Scientist: The target is a bacterial transcriptional coactivator p15 (PC4) C-terminal domain-containing protein.

Target sequence: MDKTISTFSKNKFQEIRIGIREFKGNDLIDIRIWTMTQGTEEMVPTAKGVSMNINLLKDLKKAIAEVEEILKENKMLDKE

Starting nanobody, numbered sequentially along the chain: QVQLQESGGGLVQPGGSLRLSCAASGFTVSDYWLYWVRQAPEKGLEWVSTILSTGGMTYYKDSVKGRFTVSRDNAKNTLYLQMNSLKPEDAAQYYCARLELGDNEDQPKEYRGQGTQVTVSS

All structures and effects on binding here are computed, not measured.

The first trial is Y35W+M57F+E110A. In the binder, CDR1's Tyr35 rests on target Thr37, CDR2's Met57 on target Arg21 and Phe23, and CDR3's Glu110 grazes target Thr37 and Gln38. Gain, loss or no change?

Colleague: A predicted loss. The complex cannot be modelled reliably, so no contacts show which swap is responsible. The starting design remains the running best.

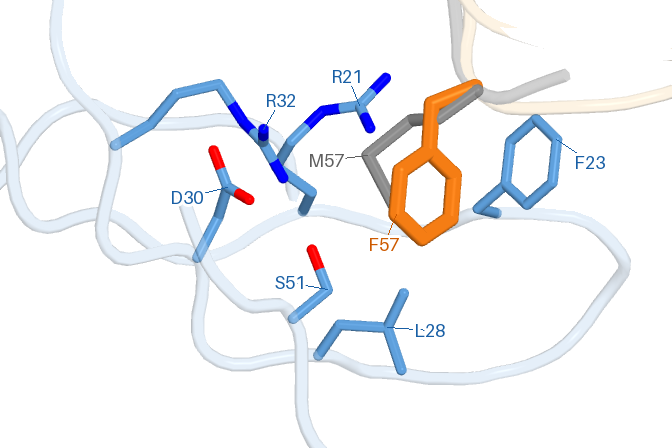
M57F near target Arg21 and Phe23, with the old side chain gray, the new one orange and target residues blue. Only one of the repeated predictions is pictured each time, with dashes for its possible hydrogen bonds; the text counts only contacts that most of the models share.

Scientist: S53G+G55S+Y59N is all in CDR2. Ser53 brushes target Ala47, and Gly55 target Phe23 and Lys24. Tyr59 lies against target Arg21, Arg32, Trp34 and Pro45, hydrogen-bonding to Asp30 and Arg32. Is this version better than the running best?

Colleague: No, it is predicted to be far poorer, with no dependable placement on the target. Losing the well-connected tyrosine is a plausible cause, though this trial doesn't isolate it.

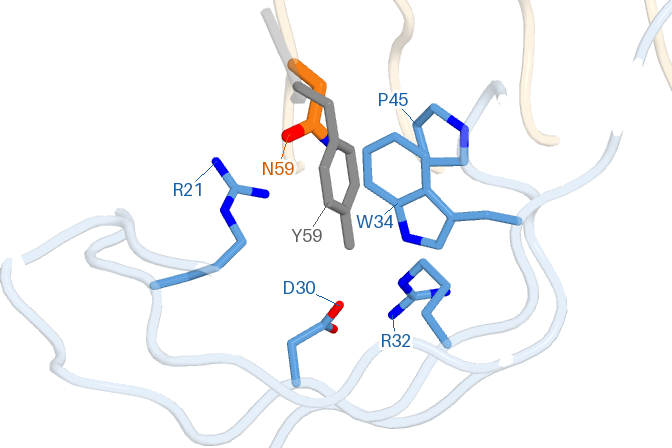
Y59N with target Arg21, Asp30, Arg32, Trp34 and Pro45.

Scientist: CDR1's Trp33 sits against target Thr46 and Ala47. Would W33D make the binder better?

Colleague: Probably, yes, by the prediction, so W33D is carried forward. Asp33 keeps both contacts and hydrogen-bonds to Ala47's backbone. Binder Leu52, Met57 and Leu99 also gain packing on target Thr46, Ser51 and Thr35, respectively. A small acceptor may satisfy that backbone while letting its neighbours settle closer.

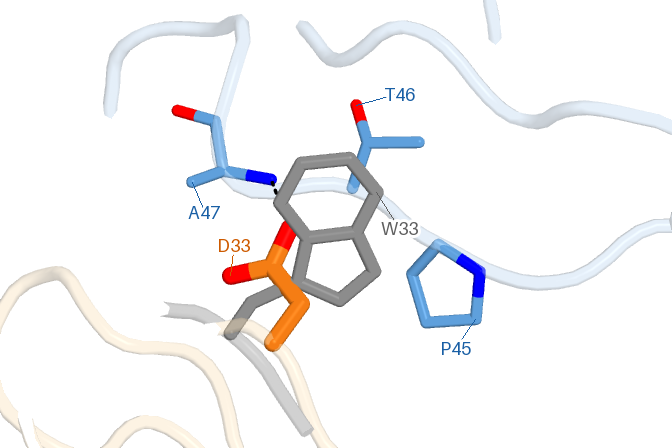
W33D beside target Pro45, Thr46 and Ala47.

Scientist: Next is T54S+G56K+N104R. CDR2's Thr54 and Gly56 skim target Ala47 and Phe23, respectively. CDR3's Asn104 hydrogen-bonds to target Lys10 and, through its own backbone, Asn11. Gain, loss or no change?

Colleague: A computed loss. Ser54 and Arg104 have no lasting contact, and Lys56 only skims Phe23. The missing hydrogen bonds may contribute.

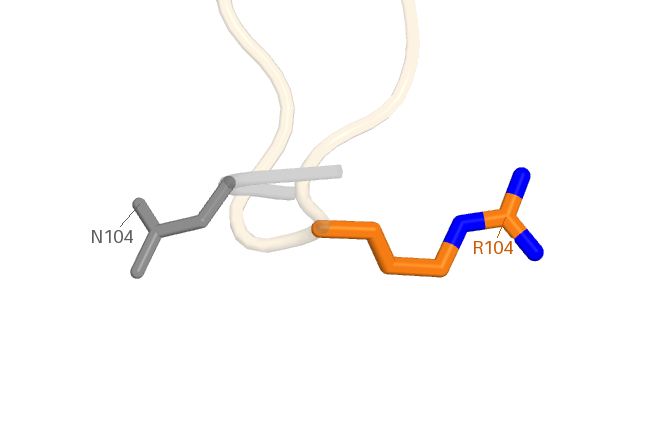
N104R, with the old binder laid onto the new pose and no target residue close enough to draw.

Scientist: For G56I+M57V+L99T, binder Gly56 grazes target Phe23, Met57 lies on target Arg21, Phe23 and Ser51, and CDR3's Leu99 on target Thr35 and Thr46. Does this version beat the running best?

Colleague: No, its predicted binding is far poorer. Ile56 packs against Phe23, and binder Glu110 bonds to target Gln38's backbone, but Val57 and Thr99 hardly reach the target. These branched side chains may be too short.

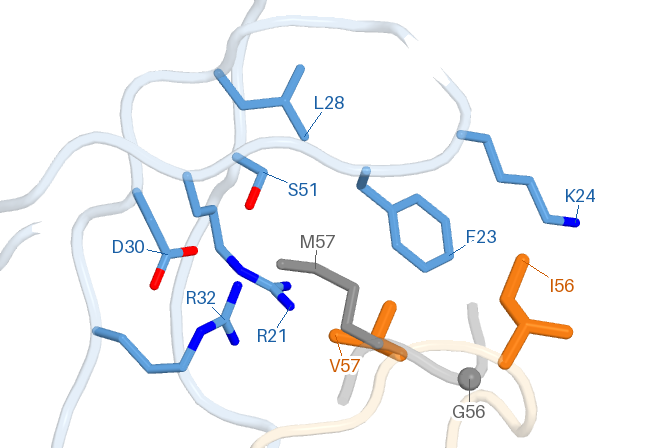
M57V and G56I near target Arg21, Phe23, Lys24 and Ser51.

Scientist: Y59I alone replaces the CDR2 tyrosine that contacts target Arg21, Asp30, Arg32, Trp34 and Pro45. Would it make the binder better?

Colleague: Probably not; it is modelled as far worse. Ile59 keeps only Trp34 and Pro45, without hydrogen bonds. Losses elsewhere include binder Thr58's backbone bond to Arg21. This partly charged patch seems to need the ring and hydroxyl, beyond simple hydrophobic bulk.

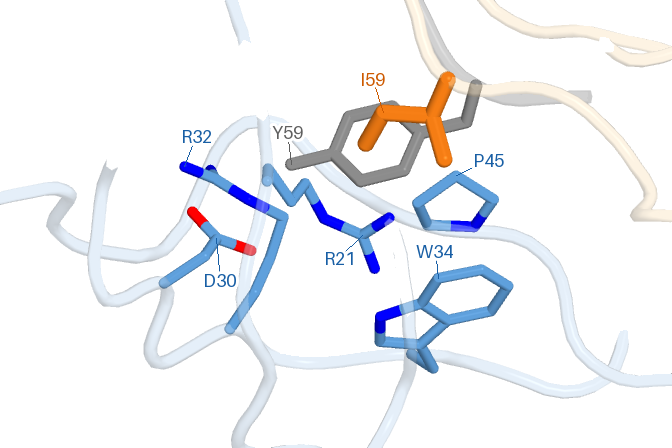
Y59I among target Arg21, Asp30, Arg32, Trp34 and Pro45.

Scientist: In M57S+D106F+K109W, binder Met57 starts against target Arg21, Phe23 and Ser51, while CDR3's Asp106 and Lys109 brush target Phe13 and Gln38, respectively. Gain, loss or no change?

Colleague: A predicted loss. Phe106 covers target Phe13, Met36, Thr37 and Gln38, and Trp109 meets target Thr37 and Thr40 and bonds to Gln38's backbone. Ser57, however, scarcely reaches Arg21 and Phe23. Lost packing there and elsewhere may outweigh the additions.

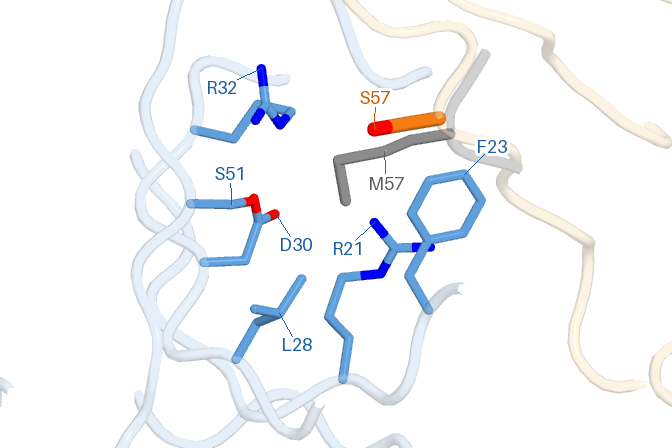
M57S near target Arg21, Phe23 and Ser51.

Scientist: CDR3's Glu105 lightly touches target Phe13. Is the E105T version better than the running best?

Colleague: No, they are predicted to be on par, and the swap isn't kept. Thr105 makes no consistent contact, suggesting that the original touch matters little.

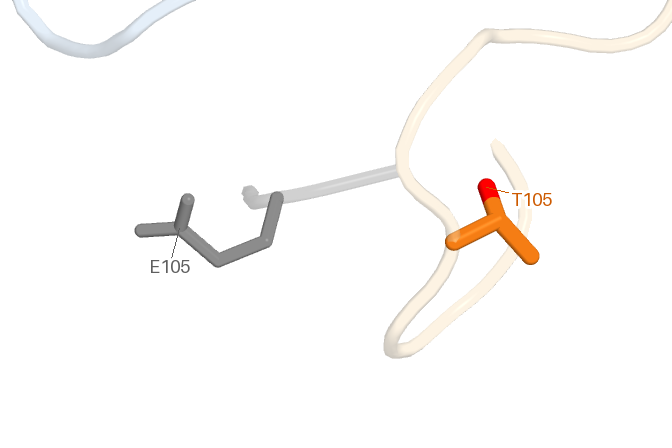
E105T, with the old binder overlaid on the new pose and no target residue near enough to show.

Scientist: CDR2's Leu52 nestles against target Arg32, Thr46 and Ala47. Would L52Y improve the binder?

Colleague: Probably not; the prediction is far worse. No trustworthy pose emerges, so it is only an inference that the ring is too large for this spot.

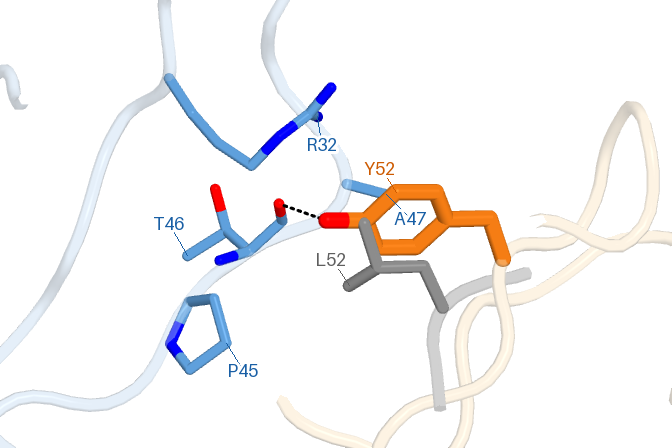
L52Y with target Arg32, Pro45, Thr46 and Ala47.

Scientist: Binder Asp33 touches target Thr46 and Ala47, bonding to the latter's backbone, and binder Glu110 grazes target Thr37 and Gln38. Gain, loss or no change from D33Y+E110L?

Colleague: A modelled loss. Leu110 rests on Thr37 and Tyr33 on Ala47, but the Ala47 hydrogen bond disappears, and binder Leu52 leaves target Arg32 and Thr46. Despite new bonds elsewhere, this fits aspartate suiting position 33 better than either aromatic residue, although E110L may contribute.

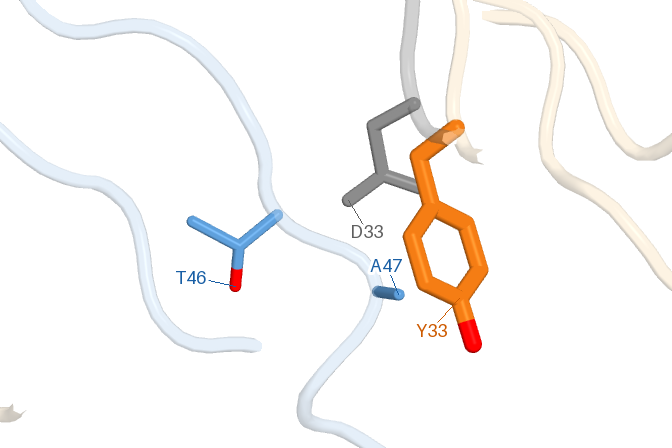
D33Y beside target Thr46 and Ala47.

Scientist: CDR2's Thr50 sits on target Pro45, and CDR3's Gln107 on target Phe13. Is the T50W+Q107Y version a better binder than the running best?

Colleague: Yes, it is predicted to be better, and both swaps are kept. Trp50 spans target Arg32, Pro45 and Thr46, while Tyr107 covers target Phe13, Met36, Thr37 and Gln38. Binder Tyr35 shifts from Thr37 to target Val44 and Pro45, bonding to Pro45's backbone. The new rings probably fill spare space, but their contributions can't be separated.

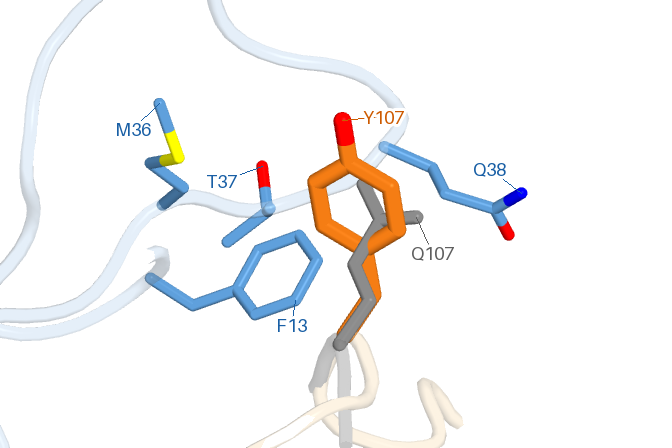
Q107Y with target Phe13, Met36, Thr37 and Gln38.

Scientist: Take L52K+G56R+Y107S. Binder Leu52 now rests on target Ala47, Gly56 skims target Phe23, and Tyr107 covers the target's Phe13 patch. Would this make the binder better?

Colleague: Probably not; it is computed to be far worse. Arg56 lies against Phe23, but Lys52 merely brushes target Ser51, and Ser107 target Gln38. Binder Lys65 also nears the like-charged target Arg21. Lost packing and repulsion could both matter.

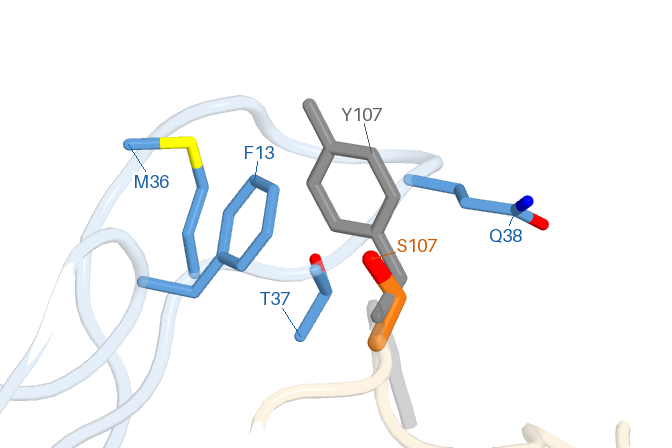
Y107S with target Phe13, Met36, Thr37 and Gln38.

Scientist: Binder Glu105 grazes target Phe13, and Tyr107 covers target Phe13, Met36, Thr37 and Gln38. Gain, loss or no change from E105T+Y107E?

Colleague: A predicted loss. Thr105 still grazes Phe13. Glu107 keeps Phe13 and Gln38, hydrogen-bonding to the latter, but gives up Met36 and Thr37. Since E105T alone looks neutral in an earlier design, the missing ring is the likelier cause.

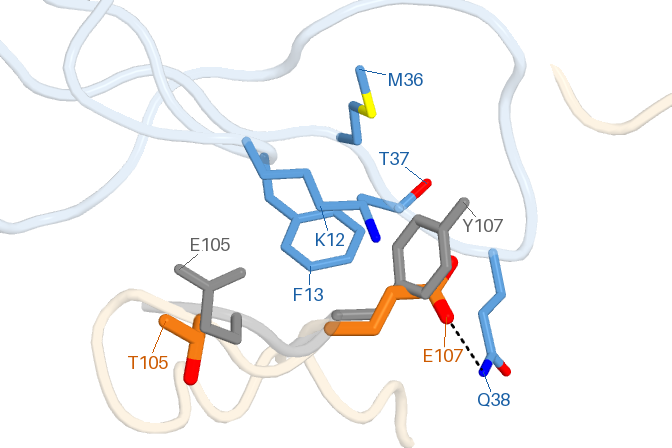
Y107E and E105T near target Phe13, Met36, Thr37 and Gln38.

Scientist: CDR3's Gly102 has no stable target contact. Is the G102N version better than the running best?

Colleague: No, the predictions put them about level, so glycine stays. Asn102 just reaches target Gln14. Binder Glu105 gains packing on target Asn11 and Phe13, while binder Asn104 loses its bond to Asn11, perhaps an even trade.

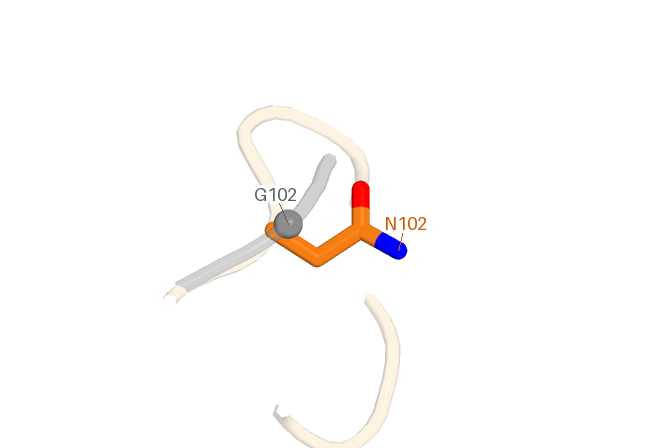
G102N, with no target residue close enough to draw.

Scientist: Now L52N+T58A+L101Y. In CDR2, Leu52 touches target Ala47, while Thr58 touches target Phe23 and bonds through its backbone to target Arg21. CDR3's Leu101 lies on target Thr35, Thr46 and Lys48. Would these swaps help?

Colleague: Probably not; predicted binding is worse. Asn52 loses steady contact, and Ala58 keeps only the backbone bond. Tyr101 retains Thr46 and Lys48, trading Thr35 for a bond to Ala47's backbone. Reduced packing may explain it, with no single swap clearly responsible.

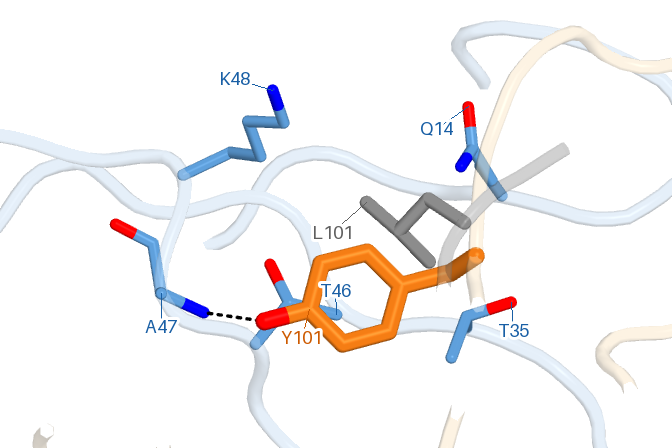
L101Y with target Thr35, Thr46, Ala47 and Lys48.

Scientist: In CDR3, Asn104 touches and hydrogen-bonds to target Asn11, Glu105 brushes target Phe13, and Glu110 now has no regular contact. Gain, loss or no change from N104G+E105T+E110M?

Colleague: A predicted gain, and all three are kept. Gly104 skims target Asn11, Phe13 and Gln14, Thr105 skims Phe13, and Met110 just reaches target Thr37. These faint contacts don't explain the improvement.

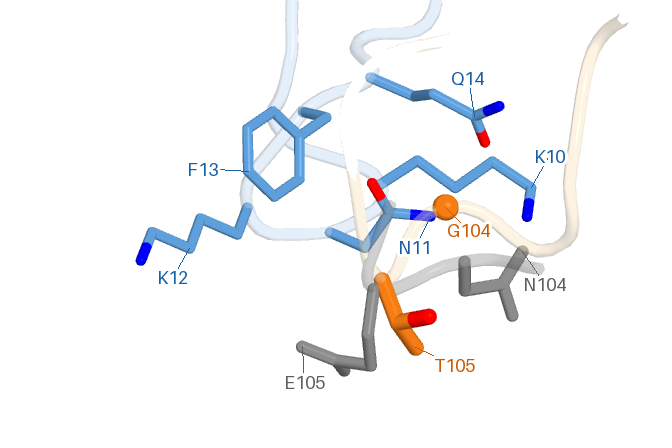
N104G and E105T near target Asn11, Phe13 and Gln14.

Scientist: Which design is best overall?

Colleague: The one carrying W33D+T50W+N104G+E105T+Q107Y+E110M. It is predicted to bind far better than the start, with a confidently modelled interface.

Its sequence: QVQLQESGGGLVQPGGSLRLSCAASGFTVSDYDLYWVRQAPEKGLEWVSWILSTGGMTYYKDSVKGRFTVSRDNAKNTLYLQMNSLKPEDAAQYYCARLELGDGTDYPKMYRGQGTQVTVSS

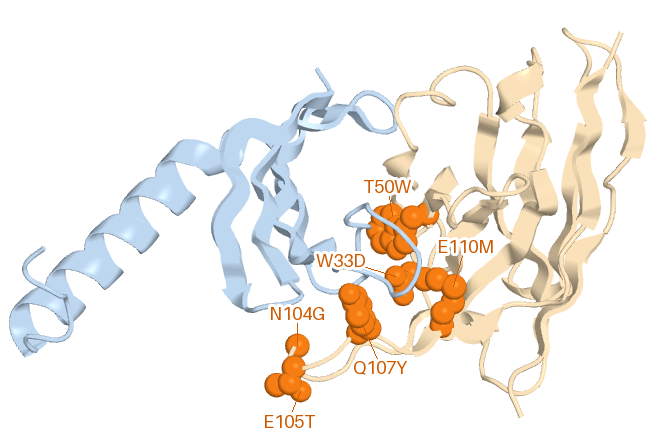
The final complex, with the target pale blue, the binder pale orange and side chains that differ from the start as orange spheres.

Scientist: What does this target want from a binder?

Colleague: The predictions favor aromatic packing around target Trp34 and Pro45, supplied by binder Tyr35, Trp47, Trp50 and Tyr59. Tyr59 has the clearest support, and in the final model it also hydrogen-bonds to target Arg21 and Asp30. They favor a small acceptor, binder Asp33, at target Ala47's backbone, with binder Leu52 alongside, and probably a ring at binder position 107 over target Phe13 and Met36 through Gln38.

Binder Leu99 and Leu101 add packing, and framework Lys61 and Lys65 form salt bridges with target Glu42 and Asp2, respectively, though those bridges go untested.

The predictions argue against replacing binder Tyr59 or putting tyrosine at 52. More tentatively, since these swaps come in groups, they disfavor polar residues at 52, replacing Met57 and removing the ring at 107. Extra contacts elsewhere are not expected to make up for disturbing these positions.